# Editing an antibody against fission yeast Atg8

The target is autophagy-related protein 8 (Atg8) from Schizosaccharomyces pombe, a ubiquitin-like protein involved in autophagosome formation. The site spans loops, strands and helices, mixing acidic side chains with hydrophobic patches.

Target sequence: MRSQFKDDFSFEKRKTESQRIREKYPDRIPVICEKVDKSDIAAIDKKKYLVPSDLTVGQFVYVIRKRIKLSPEKAIFIFIDEILPPTAALMSTIYEEHKSEDGFLYITYSGENTFG

Starting antibody Fv: VH: EVQLLESGGGLVQPGGSLRLSCAASGFDFSKYSMSWVRQAPGKGLEWVSSIYYIHGRTYYADSVKGRFTISRDNSKNTLYLQMNSLRAEDTAVYYCARLGASFGDSYHAMNVWGQGTTVTVSS VL: QAVLTQPASLSASPGASASLTCTLRSGINVGDFHIYWYQQKPGSPPQYLLRYRTDSLKQQGSGVPSRFSGSKDASANAGILLISGLQSEDEADYYCMIKRDNDRVFGGGTKLTVL

Predicted structure:
């Protein structure tokens, strides 16, 4: 599935926006966060996040849990480039290694971490 | 020992169909994304399709989109490629490959390959 | 307008070094990608060698000798596979690859001859 953000905005607009964010907020990571379309987990109302460079993946998962008001007993998983990232990794390290050509880091989330 | 073994290649007429299989052993197949890559005689490598272990998402090269379908059966440790509406330019050795699954290691590399199975599309 | 361009052939002497290039099309910046390298000997499937994004973001394939290394030439918009101390068994076809969004794209390959 293609990112809805990529469908809604041209490459040039996304590239320009990410560059603007990095210039204005050099300590922030521009992140696009979207629900996996077949998961029954709640959809997030805001896709674009300016994430502190010293935030861990695990801390970002907590931000998403709070944003979608996920019940404490429900699982949530995030995926970057179709892979589960280590929870202790810094978002800044993930960004440098896995950012898209347009300068955004694309993250998806789901209530499930495996197929079948 | 990690192994991938393709089968199901053969001779088929243009417009025909063929299903390739790739039997996996020596690792937890359900935790790995997989790809098909082909190589026409005397030519280079061409990526055909990938299937990701997370939610079974599938992606295809433009040259095969709409004609080929990648799938997997984790209970049988088997990857499949259904090829329909075959054309002469689909003639190739077809390899299955396992993708690297770890950040900071073999991330998305095709780090295990099968020996390939030959598909010939000819009148 | 191939996405990745490799020279069709390259020759080098045993013990010397070979520098194999993988040039990205104008408009696609080599700095944005991991460059993956594969070796293929006649009659055999490809074998993963290494990937390179930066000196701190690279990975050597299992069992691949350290004389194989990756780099980039930003001014040429190219990924580089360097093979030092060439041996006769290094004679093979070499392919570069990038992952661009959800697509994987291979270069056309370079046949390395060790004479």
């Amino acid at each position: 599935m293609r990112s809805q953000f990529k469908d809604d905005f041209s490459f040039e607009k996304r590239k320009t926006e990410s560059q603007r964010i990095r210039e204005k907020y050099p300590d922030r990571i521009p992140v696009i966060c979207e629900k996996v379309d077949k998961s029954d987990i709640a959809a997030i109302d805001k896709k674009k996040y300016l994430v502190p460079s010293d935030l861990t993946v695990g801390q970002f998962v907590y931000v998403i849990r709070k944003r979608i008001k996920l019940s404490p007993e429900k699982a949530i998983f995030i995926f970057i480039d179709e892979i589960l990232p280590p929870t202790a990794a810094l978002m800044s390290t993930i960004y440098e290694e896995h950012k898209s050509e347009d300068g955004f880091l694309y993250i998806t989330y789901s209530g499930e971490n495996t197929f079948g | 020992e990690v192994q991938l073994l393709e089968s199901g290649g053969g001779l088929v007429q243009p417009g025909g169909s063929l299903r390739l299989s790739c039997a996996a052993s020596g690792f937890d197949f359900s935790k790995y994304s997989m790809s098909w890559v082909r190589q026409a005689p005397g030519k280079g490598l061409e990526w055909v399709s990938s299937i990701y272990y997370i939610h079974g998402r599938t992606y295809y090269a433009d040259s095969v989109k709409g004609r080929f379908t990648i799938s997997r059966d984790n209970s049988k440790n088997t990857l499949y490629l259904q090829m329909n509406s075959l054309r002469a330019e689909d003639t190739a050795v077809y390899y299955c490959a396992r993708l690297g699954a770890s950040f900071g290691d073999s991330y998305h590399a095709m780090n295990v390959w099968g020996q390939g199975t030959t598909v010939t599309v000819s009148s | 307008q191939a996405v990745l361009t490799q020279p069709a052939s390259l020759s080098a002497s045993p013990g010397a070094s070979a520098s194999l290039t993988c040039t990205l099309r104008s408009g696609i910046n080599v700095g944005d990608f991991h460059i993956y390298w594969y070796q293929q000997k006649p009659g055999s499937p490809p074998q993963y060698l290494l990937r390179y994004r930066t000196d701190s973001l690279k990975q050597q394939g299992s069992g691949v000798p350290s004389r194989f290394s990756g780099s980039k030439d930003a001014s040429a918009n190219a990924g580089i596979l360097l093979i030092s101390g060439l041996q006769s068994e290094d004679e093979a076809d070499y392919y570069c690859m990038i992952k661009r969004d959800n697509d994987r794209v291979f270069g056309g390959g370079t046949k390395l001859t060790v004479l």

Heavy- and light-chain residues carry the prefixes H: and L:, while target residues have none. Numbering is sequential along each chain. All structures and binding effects described here come from computation rather than measurement. Each variant is compared with its parent, the best design so far.

## H:Ala101→Phe/L:Leu57→Ala

Problem: What happens when a CDR-H3 side chain grows and a CDR-L2 side chain shrinks?

Solution: The variant is predicted to bind more weakly, so the parent stays. H:Phe101 packs against Ile83, which alanine only grazes, but L:Ala57 loses leucine's contact with Glu96. H:Tyr59 also loses hydrogen bonds to Met1 and Glu82. These losses may outweigh the new packing, though either edit could be responsible.

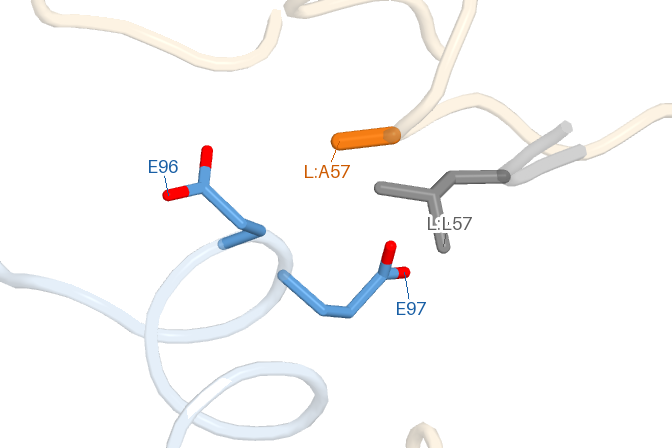
L:Leu57→Ala beside Glu96 and Glu97, with the old side chain gray, the new one orange and target residues blue. Dashes in these pictures mark polar contacts in a single prediction; a bond that most other predictions lack is treated as absent in the text.

## H:His55→Phe/H:Tyr107→His

Problem: How does changing one ring in CDR-H2 and another in CDR-H3 affect the design?

Solution: The pair is expected to enhance affinity and is carried forward. H:Phe55 keeps histidine's contact with Val36 and adds Phe79, plausibly suiting this hydrophobic patch. H:His107 gives up tyrosine's hydrogen bonds to Asp81 and His98, and rests against Ile83, Glu97 and His98. Neither edit can be credited alone.

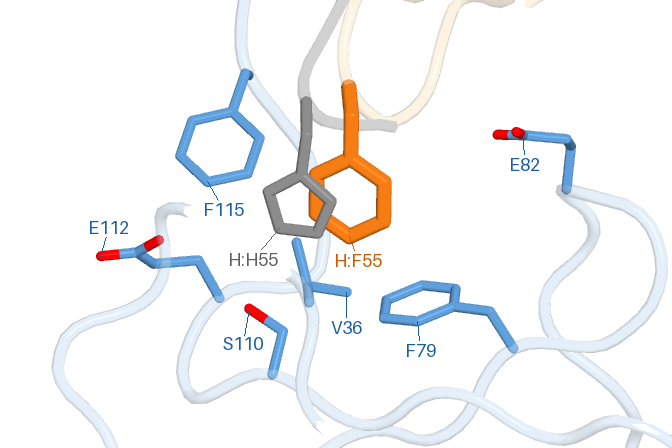
H:His55→Phe with nearby Val36, Phe79 and Ser110.

## L:His34→Tyr

Problem: Does this CDR-L1 position suit a larger aromatic residue?

Solution: Tyrosine is predicted to be deleterious, and histidine stays. The hydrogen bond to the Glu97 backbone gives way to a glancing contact, and L:Arg51 loses its salt bridge to Glu97. The longer side chain may fit less comfortably here.

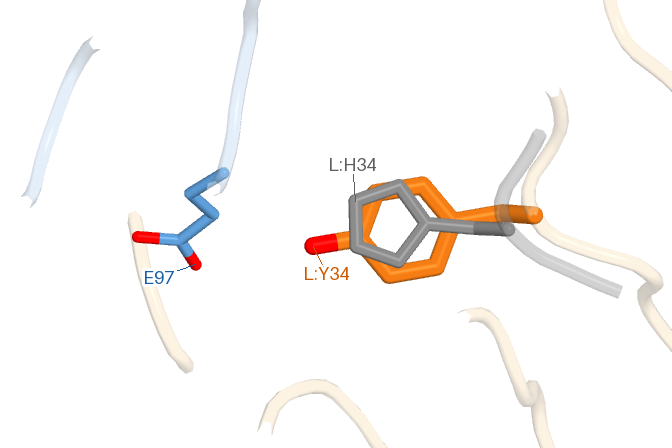
L:His34→Tyr beside Glu97.

## H:Arg57→His

Problem: What follows from replacing a CDR-H2 arginine with histidine?

Solution: This edit is predicted to strengthen binding and joins the parent. Arginine's salt bridge to Glu82 becomes a hydrogen bond with added packing, while contact with Met1 persists. L:Arg53 and L:Asn102 gain hydrogen bonds to the target backbone. A compact polar ring may fit better than a long charged chain, even beside an acid.

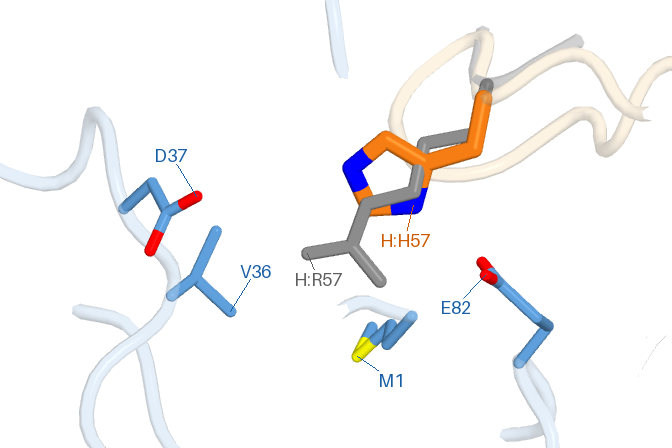
H:Arg57→His among Met1, Val36, Asp37 and Glu82.

## H:Phe55→His/H:Phe103→Ile

Problem: What if phenylalanines in CDR-H2 and CDR-H3 both give way to smaller residues?

Solution: The combination is predicted to be neutral and is not kept. H:His55 still touches Val36 and Phe79, and forms hydrogen bonds with Ser110 and the Glu112 backbone. H:Ile103 loses the ring's contacts with Ile80, Leu84 and Pro86. Polar gains may offset lost packing, or both changes may matter little.

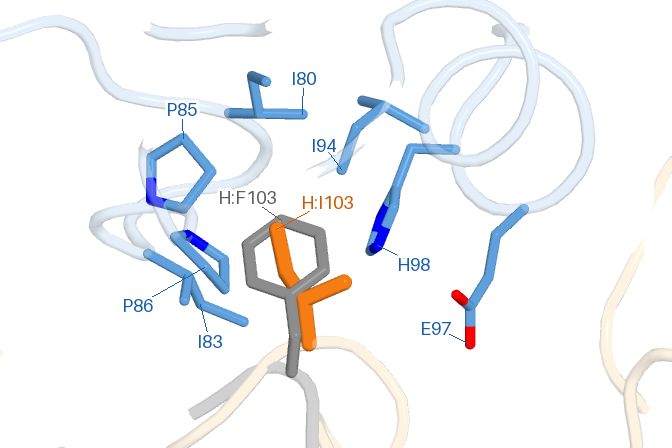
H:Phe103→Ile with Ile80, Ile83, Pro85, Pro86, Ile94 and His98.

## L:Arg100→His

Problem: How does an arginine-to-histidine edit fare in CDR-L3?

Solution: It is expected to reduce affinity, so arginine remains. The salt bridge to Glu101 becomes a hydrogen bond, and L:Arg53 and L:Asn102 lose bonds to the target backbone. Arginine's charge or reach seems useful at this position.

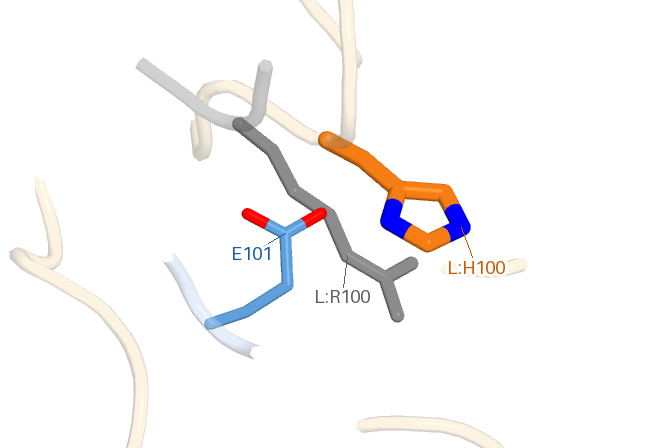
L:Arg100→His beside Glu101.

## H:Ser102→Gln/L:Leu57→Val

Problem: What comes of a longer polar residue in CDR-H3 and a shorter hydrophobic one in CDR-L2?

Solution: Predicted binding is about the same, and the parent stands. Serine only brushes Ile83, and glutamine finds no stable partner. Valine preserves leucine's contacts with Glu96 and Glu97, which may explain its tolerance. The L:Arg100 salt bridge also disappears, suggesting that this bridge alone is not decisive.

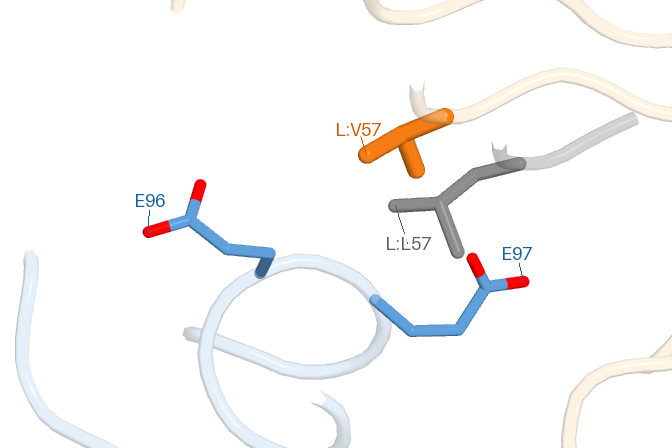
L:Leu57→Val next to Glu96 and Glu97.

## H:Ile54→Met

Problem: Does CDR-H2 prefer a flexible hydrophobic side chain to a branched one?

Solution: The edit is predicted to be neutral and is set aside. Methionine trades Ile83 for Leu84, keeping the Phe79 contact and the backbone hydrogen bond with Phe115. One hydrophobic contact apparently substitutes for another.

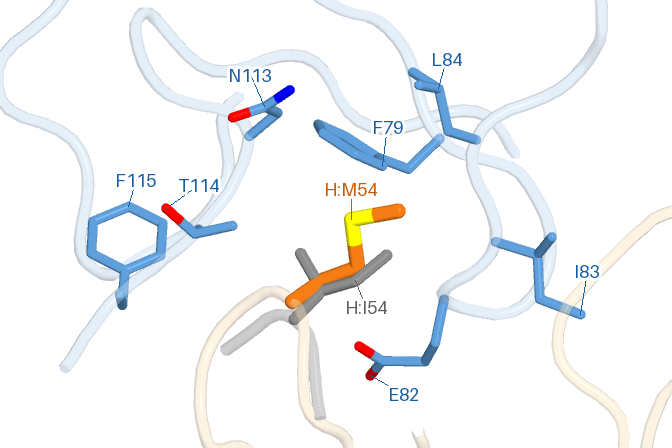
H:Ile54→Met among Phe79, Ile83, Leu84 and Phe115.

## H:Asp105→Gly/L:Asn102→His

Problem: What happens when CDR-H3 loses an acid and CDR-L3 gains a ring?

Solution: This variant is predicted to bind more tightly and becomes the parent. H:Asp105 has no lasting target contact; glycine skims His98, and neighboring H:Gly104 gains a backbone hydrogen bond to it. L:His102 bonds to the Met1 backbone as asparagine does. Removing negative charge near an acidic surface, or freeing the loop, could help, but the two edits' effects are not separated.

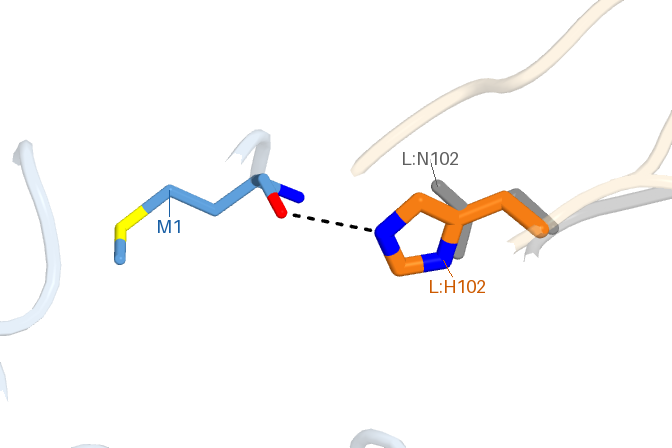
L:Asn102→His beside Met1.

## H:Phe55→His/L:His34→Tyr

Problem: How do these CDR-H2 and CDR-L1 edits behave together?

Solution: They are predicted to weaken binding slightly, and neither is kept. H:His55 adds hydrogen bonds to Ser110 and the Glu112 backbone, while L:Tyr34 bonds to the Glu97 side chain instead of its backbone. Meanwhile, CDR-H3 loses bonds to His98 and Asp81, which may cancel the local gains.

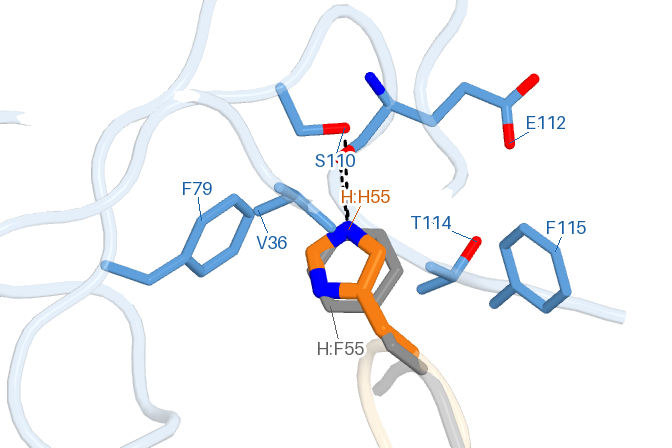
H:Phe55→His with Val36, Phe79, Ser110 and Glu112.

## H:His107→Tyr/H:His108→Gly

Problem: What if one CDR-H3 histidine grows while its neighbor loses its side chain?

Solution: Affinity is expected to change little, so both histidines stay. Glycine abandons the hydrogen bond and packing that H:His108 makes with Asp81. H:Tyr107, however, bonds to the Asp81 side chain rather than its backbone and reaches His98, possibly compensating.

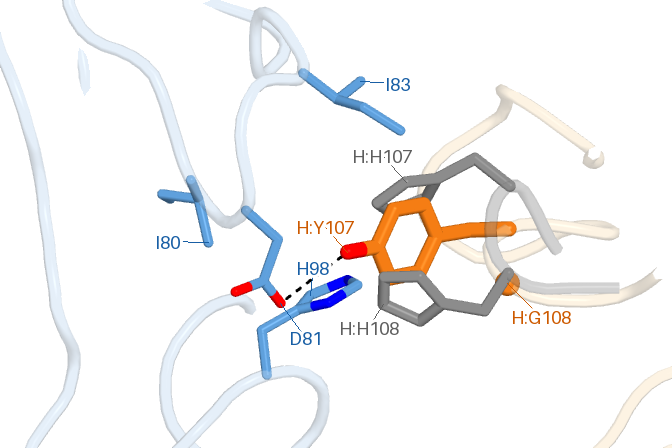
H:His107→Tyr/H:His108→Gly with Ile80, Asp81, Ile83 and His98.

## H:Gly105→Lys

Problem: What does a positive charge do at this CDR-H3 position?

Solution: Lysine is predicted to be neutral, and glycine is retained. A marginal contact with His98 becomes an equally marginal one with Glu97. No salt bridge forms, so the charge seems poorly placed to exploit the acidic surface.

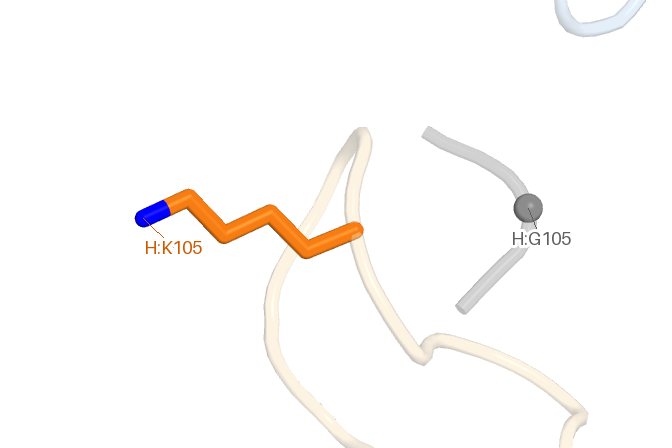
H:Gly105→Lys with the old binder overlaid on the new pose and no target residue near enough to draw.

## H:Ile54→His/H:Phe103→Val

Problem: How does a polar ring in CDR-H2 combine with a smaller hydrophobic residue in CDR-H3?

Solution: The pair is predicted to be slightly beneficial and is carried forward. H:His54 keeps the Phe79 and Phe115 contacts, trades Ile83 for Leu84, and adds a hydrogen bond to the Asn113 backbone. Of phenylalanine's broad, mostly hydrophobic footprint, H:Val103 retains only Pro86. That packing appears less important than its extent suggests.

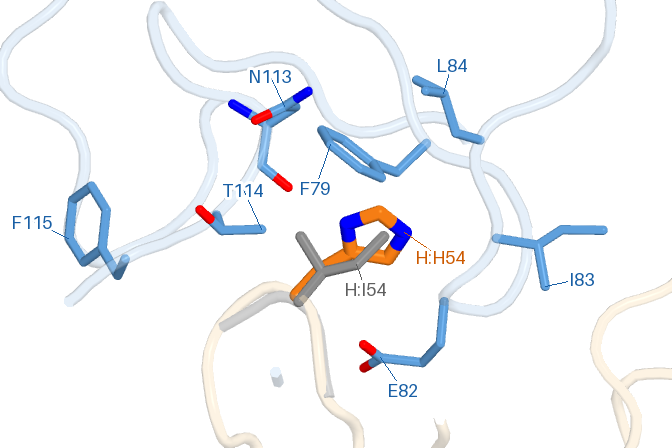
H:Ile54→His among Phe79, Leu84, Asn113 and Phe115.

## H:His54→Met

Problem: How does methionine compare with histidine at this CDR-H2 position?

Solution: Methionine is expected to reduce affinity, leaving the parent in place. It still touches Phe79 and bonds to Phe115 through its backbone, but loses Leu84 and merely packs against Asn113. This single edit supports a role for histidine, probably through its hydrogen bond.

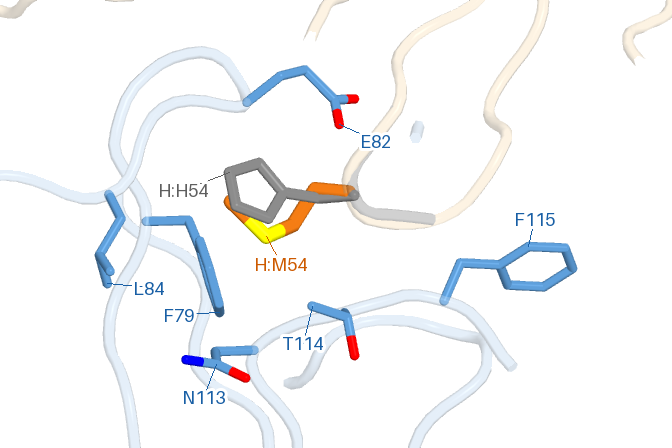
H:His54→Met with Phe79, Leu84, Asn113 and Phe115.

## H:His54→Ile/H:His108→Gly

Problem: What results from restoring isoleucine in CDR-H2 while placing glycine in CDR-H3?

Solution: The variant is predicted to bind more weakly and is dropped. Isoleucine regains Ile83 but lacks the hydrogen bond to Asn113, and glycine loses the Asp81 contacts, this time without H:Tyr107 alongside. Either loss could contribute.

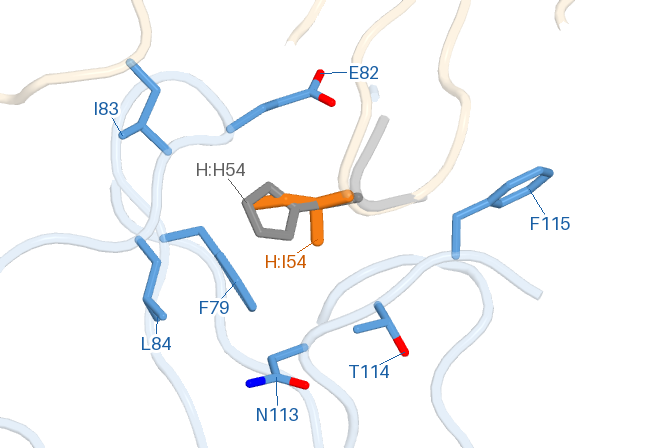
H:His54→Ile with Phe79, Ile83, Asn113 and Phe115.

## The resulting design and what the target favors

The best design carries H:Ile54→His/H:His55→Phe/H:Arg57→His/H:Phe103→Val/H:Asp105→Gly/H:Tyr107→His/L:Asn102→His. It is predicted to bind far more tightly than the start, with a confidently modelled interface.

Final sequence: VH: EVQLLESGGGLVQPGGSLRLSCAASGFDFSKYSMSWVRQAPGKGLEWVSSIYYHFGHTYYADSVKGRFTISRDNSKNTLYLQMNSLRAEDTAVYYCARLGASVGGSHHAMNVWGQGTTVTVSS VL: QAVLTQPASLSASPGASASLTCTLRSGINVGDFHIYWYQQKPGSPPQYLLRYRTDSLKQQGSGVPSRFSGSKDASANAGILLISGLQSEDEADYYCMIKRDHDRVFGGGTKLTVL

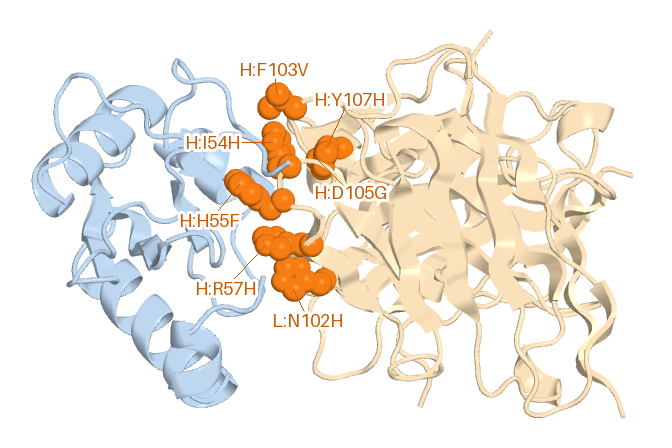
The final complex, with the target pale blue, the binder pale orange and side chains that differ from the start as orange spheres.

In CDR-H2, the predictions favor compact rings that both pack and form hydrogen bonds: H:His54 toward Phe79 and the Asn113 backbone, and H:His57 toward Glu82 and Asp37. Single edits support both. H:Phe55 covers Val36 and Phe79, though its support comes only from paired edits.

In CDR-H3, they appear to favor a hydrogen-bonding partner for Asp81, such as H:His108, and possibly the absence of an acid at H:105. A large ring at H:103 seems dispensable.

In the light chain, they favor L:His34 at the Glu97 backbone and L:Arg100 near Glu101. L:Arg51 and L:Lys99 add salt bridges to Glu97 and Asp81, and L:Leu57 spans Glu96 and Glu97.

The edits to avoid, on these predictions, are tyrosine at L:34, histidine at L:100 and a nonpolar replacement for H:His54. Although the site is acidic, positive charge is favored only in particular places, so each side chain's fit deserves as much attention as its charge.